# Substitutions in a minibinder against a bAvd-like domain

The target is a bAvd-like domain-containing protein from the Parcubacteria group.

Target sequence: MSNFTSKPPPPQQISIPIVEHITRLYSEIYQFGKKIPKRDRFGLLARIENYCLACLELSLEATFTKSQNKSFILDKLQIKIEIIKRLARLGWNLKIIEQAKYLELETRLQTISKMTTGWLKYLDQKSRN

Starting binder: MKDLEDLTDEEWDELAEQYFLEYMEMLMSMTPEQKEEFRKKAEEEAPNNPLAAVALMALAFAD

All structures and outcomes here come from computational prediction, and none was measured by experiment.

## 1. A16I + M24Y + M28E + M57I

With A16I + M24Y + M28E + M57I, the modelled interaction became far weaker, and the binder could not be placed reliably. In the parent sequence, M28 had rested against target T111, K114 and M115, and M57 against target Y122 and Q125. Binder A16 and M24 had only grazed the target. A charge at position 28 or added bulk at 16 and 24 may have spoiled the fit, but the effects could not be separated.

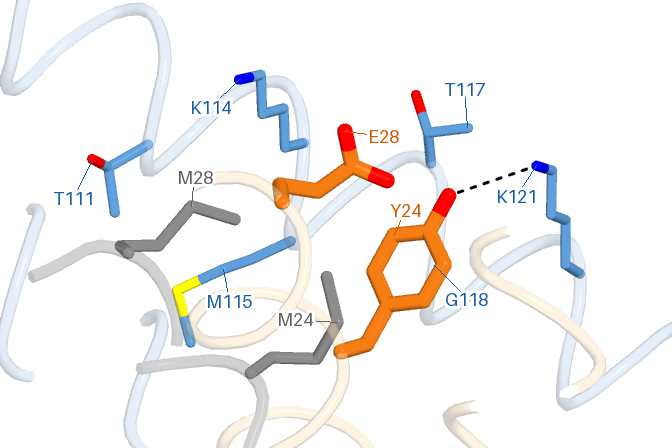
M24Y and M28E near target T111, K114, M115 and G118, with old side chains in gray, new ones in orange and target residues in blue. The close-ups each come from a single predicted structure, whose polar contacts are dashed; the text goes by what most predictions agree on, which may be fewer bonds.

## 2. E45D

E45D left the modelled interaction about as strong as before. In the binder's second helix, the shorter aspartate lay against target F4 just as glutamate had, while binder Y19 lost its contact with target P9. The extra methylene seemed dispensable, and the parent sequence was retained.

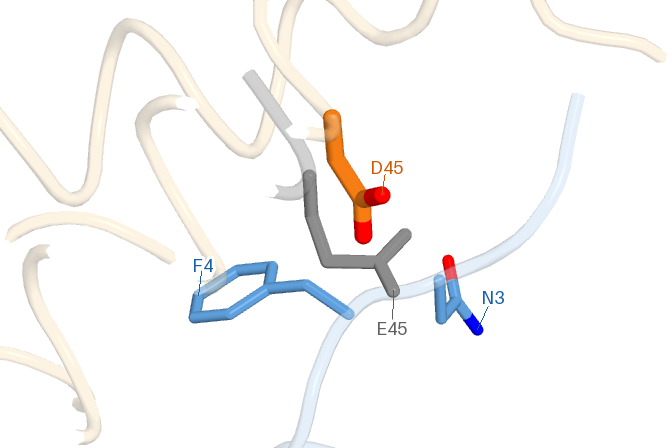
E45D beside target N3 and F4.

## 3. E14Q + E17R + F20V + L21Y

E14Q + E17R + F20V + L21Y, all in the first helix, greatly weakened the modelled interaction, leaving no dependable binding pose. Binder E17 had formed a salt bridge with target K70 and a hydrogen bond with target W119. Binder F20 had covered target G118 and Y122, binder L21 had met target W119, and E14 had no lasting contact. Placing arginine opposite a lysine was a plausible liability, although the neighbouring hydrophobic contacts were altered too.

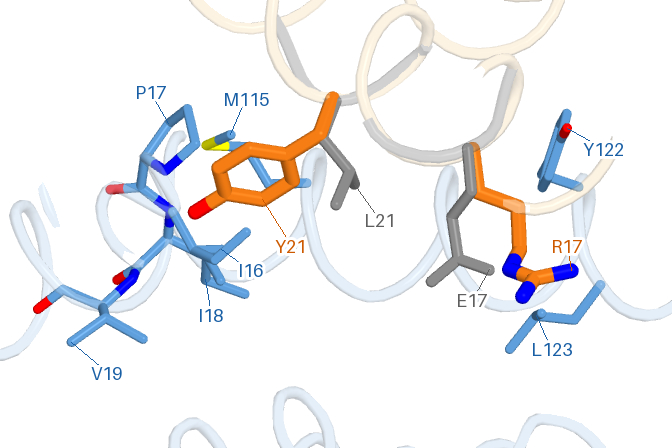
E17R and L21Y, laid onto the parent's pose, near target P17, M115 and Y122.

## 4. A16K + E17L + L21V + A42L

The modelled interaction was also much weaker with A16K + E17L + L21V + A42L, for which no trustworthy complex emerged. Leucine at 17 could supply neither the charge that paired with target K70 nor an acceptor for target W119. Valine shortened the reach of position 21, and leucine enlarged position 42, where alanine had sat against target F4. Any of these might have contributed.

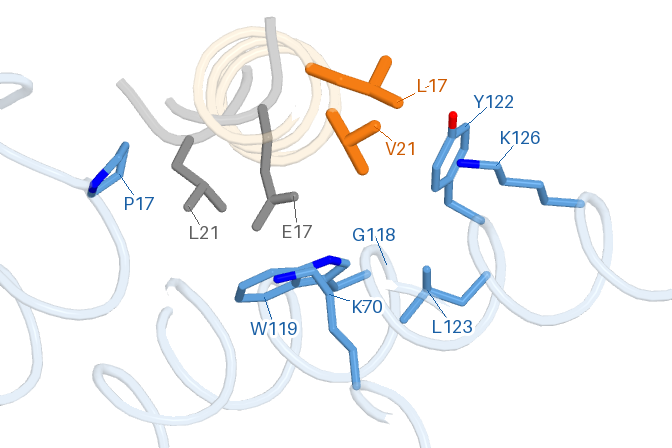
E17L and L21V near target P17, K70, W119 and Y122.

## 5. D9K

D9K made no appreciable difference to the modelled interaction. Neither side chain at this first-helix position held a steady contact with the target, which probably explained why reversing the charge was tolerated. Elsewhere, binder Q34 gained a contact with target M1. The substitution was not kept.

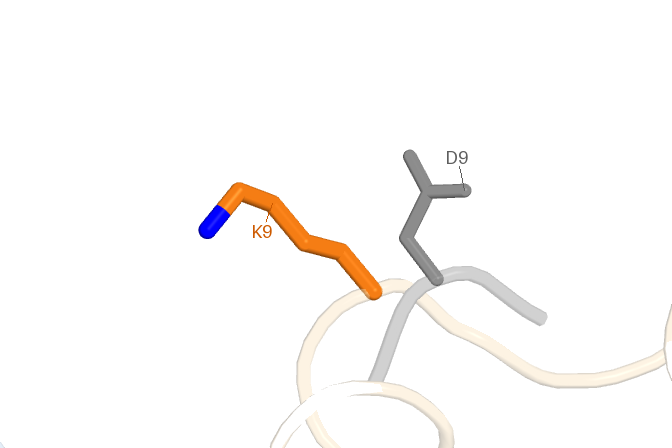
D9K, with no target residue close enough to be drawn.

## 6. F20V + L21I + E22T + A62R

F20V + L21I + E22T + A62R made the modelled interaction weaker. Binder V20 still met target Y122 but no longer reached G118, where the absence of a side chain leaves room for a large ring. Binder I21 kept target W119 and added P17, whereas T22 only brushed target I14 and P17. The new R62 put a positive charge near target K114. Reduced packing and repulsion were both possible causes, and the parent sequence stood.

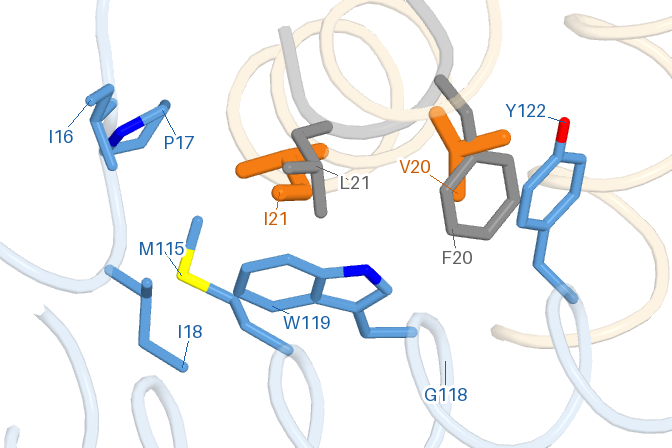
L21I and F20V near target P17, G118, W119 and Y122.

## 7. L4F + K41E + M57D + A60K

With L4F + K41E + M57D + A60K, the modelled interaction grew stronger, and this design became the parent sequence. In the binder's opening loop, leucine had made no steady contact, but phenylalanine lay along target S6, K7 and P8. Binder K41 had simply packed against target F4; glutamate kept that contact and added hydrogen bonds to target S2 and N3, including the N3 backbone.

In the third helix, D57 exchanged methionine's packing for a hydrogen bond to target Q125, and K60 bonded to the same residue, whose amide can both donate and accept. Binder L7, F38 and L51 also gained contacts with target P8, N3 and P9, respectively. The binder thus appeared to hold both the target's N-terminal tail and its last helix more fully, though no single substitution could be credited.

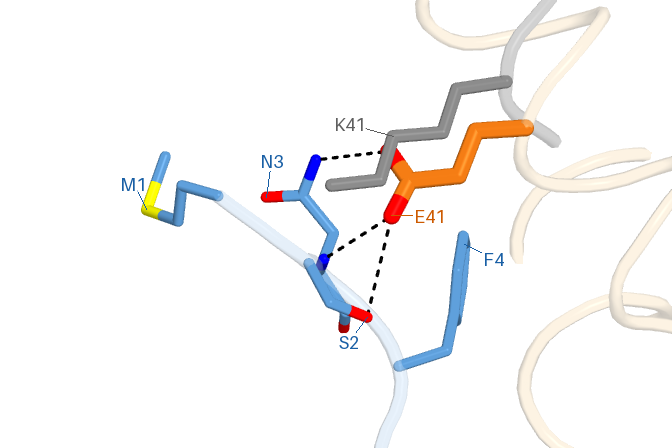
K41E beside target M1, S2, N3 and F4.

## 8. F61G

F61G alone made the modelled interaction far weaker, with no reliable placement of the binder. The ring of binder F61 had lain against target K121, Y122 and Q125. Glycine removed that whole surface and is also a poor helix former, so lost packing and a less stable third helix were both likely explanations.

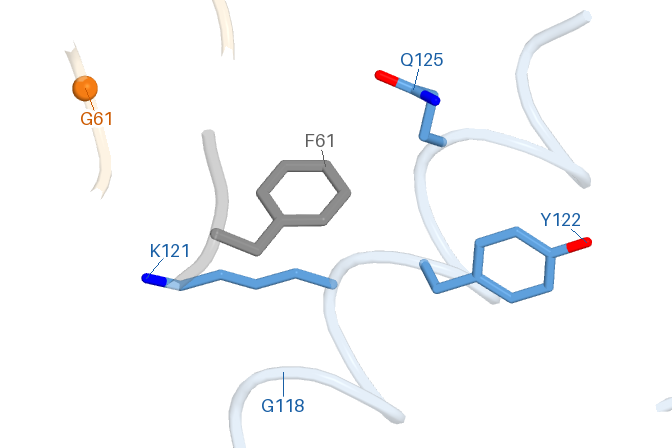
F61G, laid onto the parent's pose, near target G118, K121, Y122 and Q125.

## 9. E22V

The modelled interaction was essentially unchanged by E22V. Glutamate had rested on target P17, which valine scarcely reached, while binder Y19 gained packing and a hydrogen bond with target Q12. Either the proline contact mattered little or the gain offset it. The parent sequence kept E22.

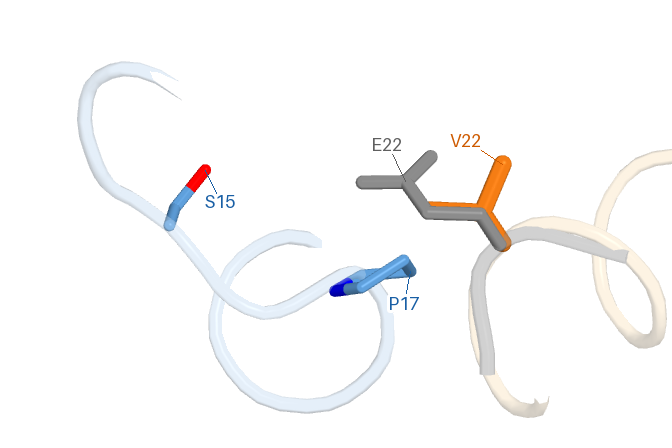
E22V beside target S15 and P17.

## 10. Q18R

Q18R neither strengthened nor weakened the modelled interaction noticeably. Glutamine had skimmed target P11, Q12 and Q13, and the longer arginine reached target I16 without forming a salt bridge. Binder L51 meanwhile lost target P9. This looked like an even exchange, and it was not carried forward.

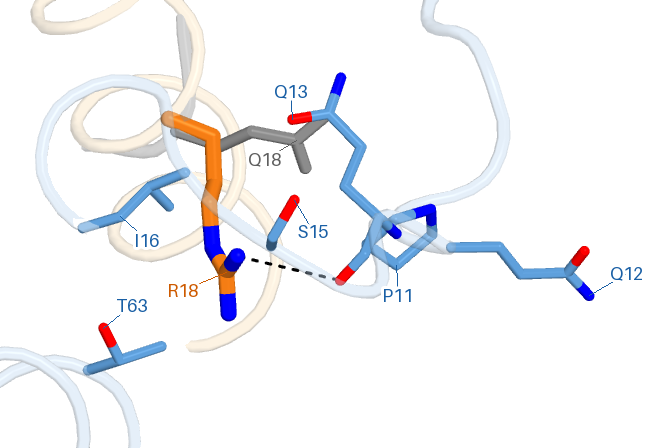
Q18R near target P11, Q12, Q13 and I16.

## 11. K2R

After K2R, the modelled interaction remained much the same. Both basic side chains in this binder loop made only glancing contact with target K7 and P8, so the chemistry hardly differed. Binder Y19 gained a hydrogen bond to target Q12, without evident benefit, and K2 was retained.

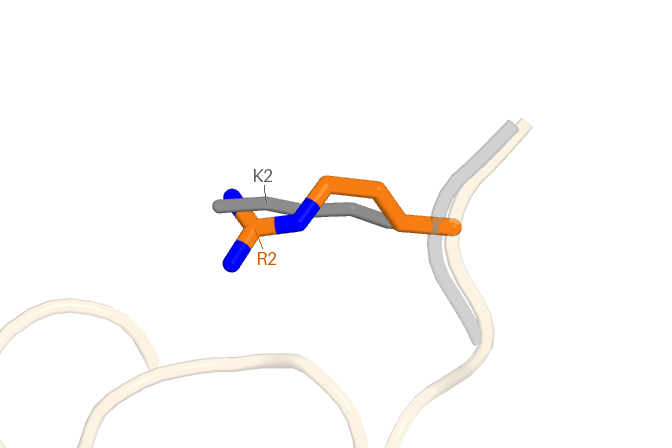
K2R, with no target residue close enough to be drawn.

## 12. E25S

E25S strengthened the modelled interaction and was adopted into the parent sequence. Like glutamate, serine at this first-helix position touched target P17 and hydrogen-bonded to target H21, but it also met target M115. Binder L21 gained target P17, while binder M28 lost target M115. A small, neutral hydroxyl probably preserved the polar bond while suiting the nonpolar proline and methionine better than a long, charged side chain.

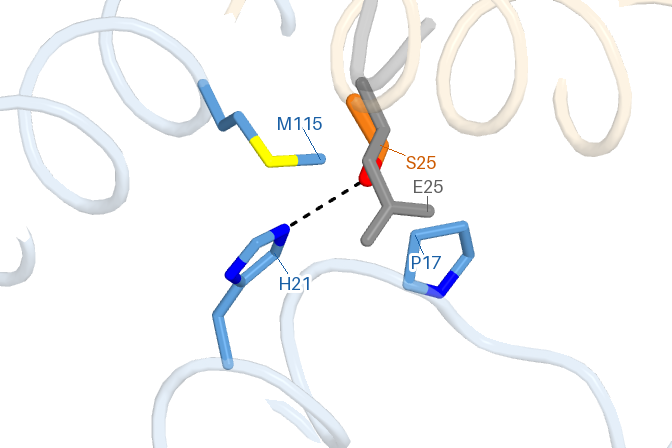
E25S beside target P17, H21 and M115.

## 13. A16Q

A16Q weakened the modelled interaction and was set aside. Alanine had barely reached target Y122, whereas glutamine formed a hydrogen bond to target K126, so the contacts did not explain the decline. Isoleucine and lysine here had also belonged to weaker designs, consistent with a preference for a small residue, but only this design tested the position alone.

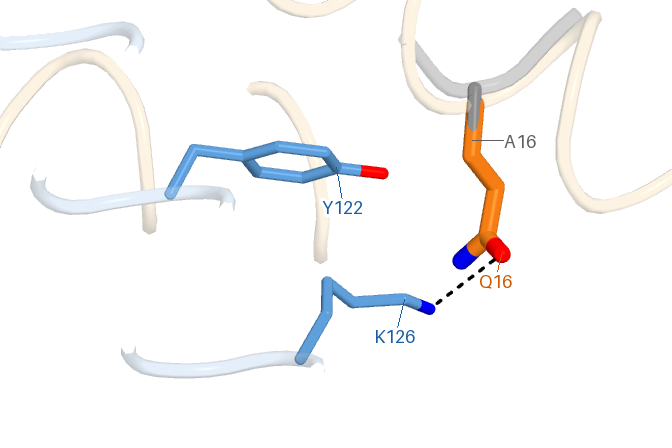
A16Q beside target Y122 and K126.

## 14. L21M + M24R + M26Q + D57Q

A large drop in the strength of the modelled interaction followed L21M + M24R + M26Q + D57Q. Binder M21 kept target W119 but exchanged P17 for I16 and M115. Binder R24 left target M115, meeting G118 and hydrogen-bonding to the K114 backbone. Binder Q26 lost a faint contact with target N3, and Q57 lay against target Y122 instead of bonding to Q125.

The unchanged binder S25 also lost target H21 and M115, and M28 shifted from target T111 to M115. The new contacts apparently failed to compensate for this rearrangement around the first helix.

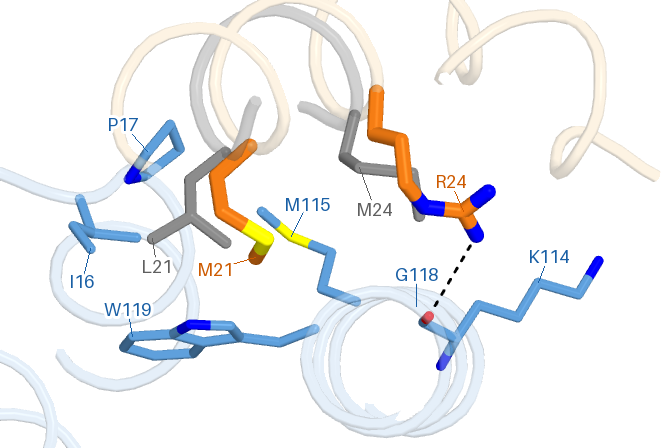
L21M and M24R near target P17, K114, M115, G118 and W119.

## 15. F20M + A52S + D57E + F61W

F20M + A52S + D57E + F61W left the modelled interaction far weaker and the binding pose undetermined. Both binder phenylalanines flanking target Y122 were replaced, one by a flexible chain and the other by a larger ring. Serine brought polarity to position 52, which had packed against target F4, and glutamate lengthened the side chain that had bonded to target Q125. These modest changes may together have upset a close fit.

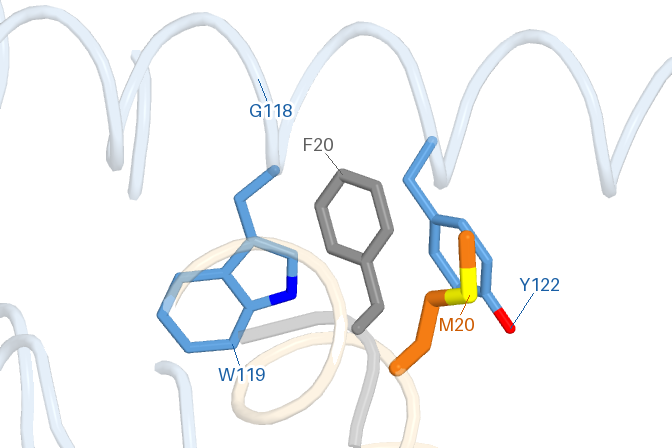
F20M, laid onto the parent's pose, near target G118, W119 and Y122.

## 16. D3L + E10L + F20L + A42R

With D3L + E10L + F20L + A42R, the modelled interaction weakened sharply, and no credible pose was found. Leucines replaced the acids that had formed salt bridges, binder D3 with target K7 and binder E10 with target K66. Position 20 again lost its ring, and a bulky arginine replaced the alanine against target F4. Each was a plausible cost, but none was isolated.

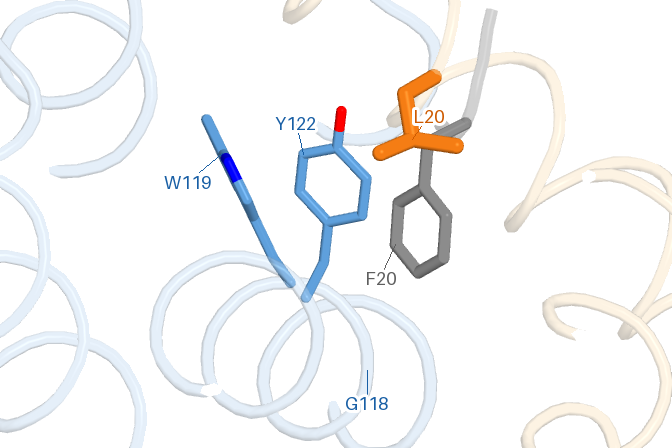
F20L, laid onto the parent's pose, near target G118, W119 and Y122.

## The final design

The best sequence was that of design 12, carrying L4F + E25S + K41E + M57D + A60K. Its modelled interaction was far stronger than that of the starting binder, and its interface was predicted with confidence.

Final sequence: MKDFEDLTDEEWDELAEQYFLEYMSMLMSMTPEQKEEFRKEAEEEAPNNPLAAVALDALKFAD

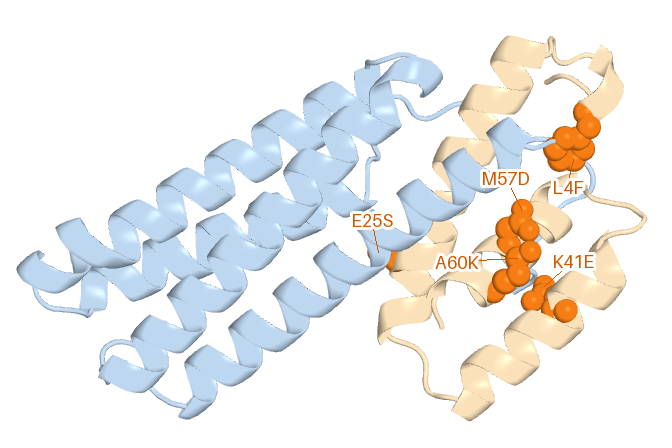
The final complex, with the target in pale blue, the binder in pale orange and the side chains that differ from the start as orange spheres.

## What the target asks of a binder

On the target's last helix, the predictions favored phenylalanine at binder positions 20 and 61, around target G118, K121 and Y122, with L21, M24 and M28 covering target W119, M115, K114 and T111. They favored a small polar residue at binder 25, facing target H21, and alanine over glutamine at 16. The best design also had hydrogen-bonding D57 and K60 at target Q125, and acids at binder 3, 10, 13 and 17 opposite target K7, K66, K126 and K70.

Along the target's tail, the favored arrangement enclosed target F4 with binder Y23, F38 and the small A42, A52 and A55. Binder E41 bonded to target S2 and N3, and an aromatic residue at binder 4 lay against target P8.

The predictions argued most directly against removing the side chain of binder F61. Replacing binder E17, F20 or L21, enlarging A42, or putting positive charge near target K114 also accompanied weaker modelled binding, though always alongside other substitutions. Binder positions 2, 9, 18, 22 and 45 tolerated the single substitutions tried without a predicted gain.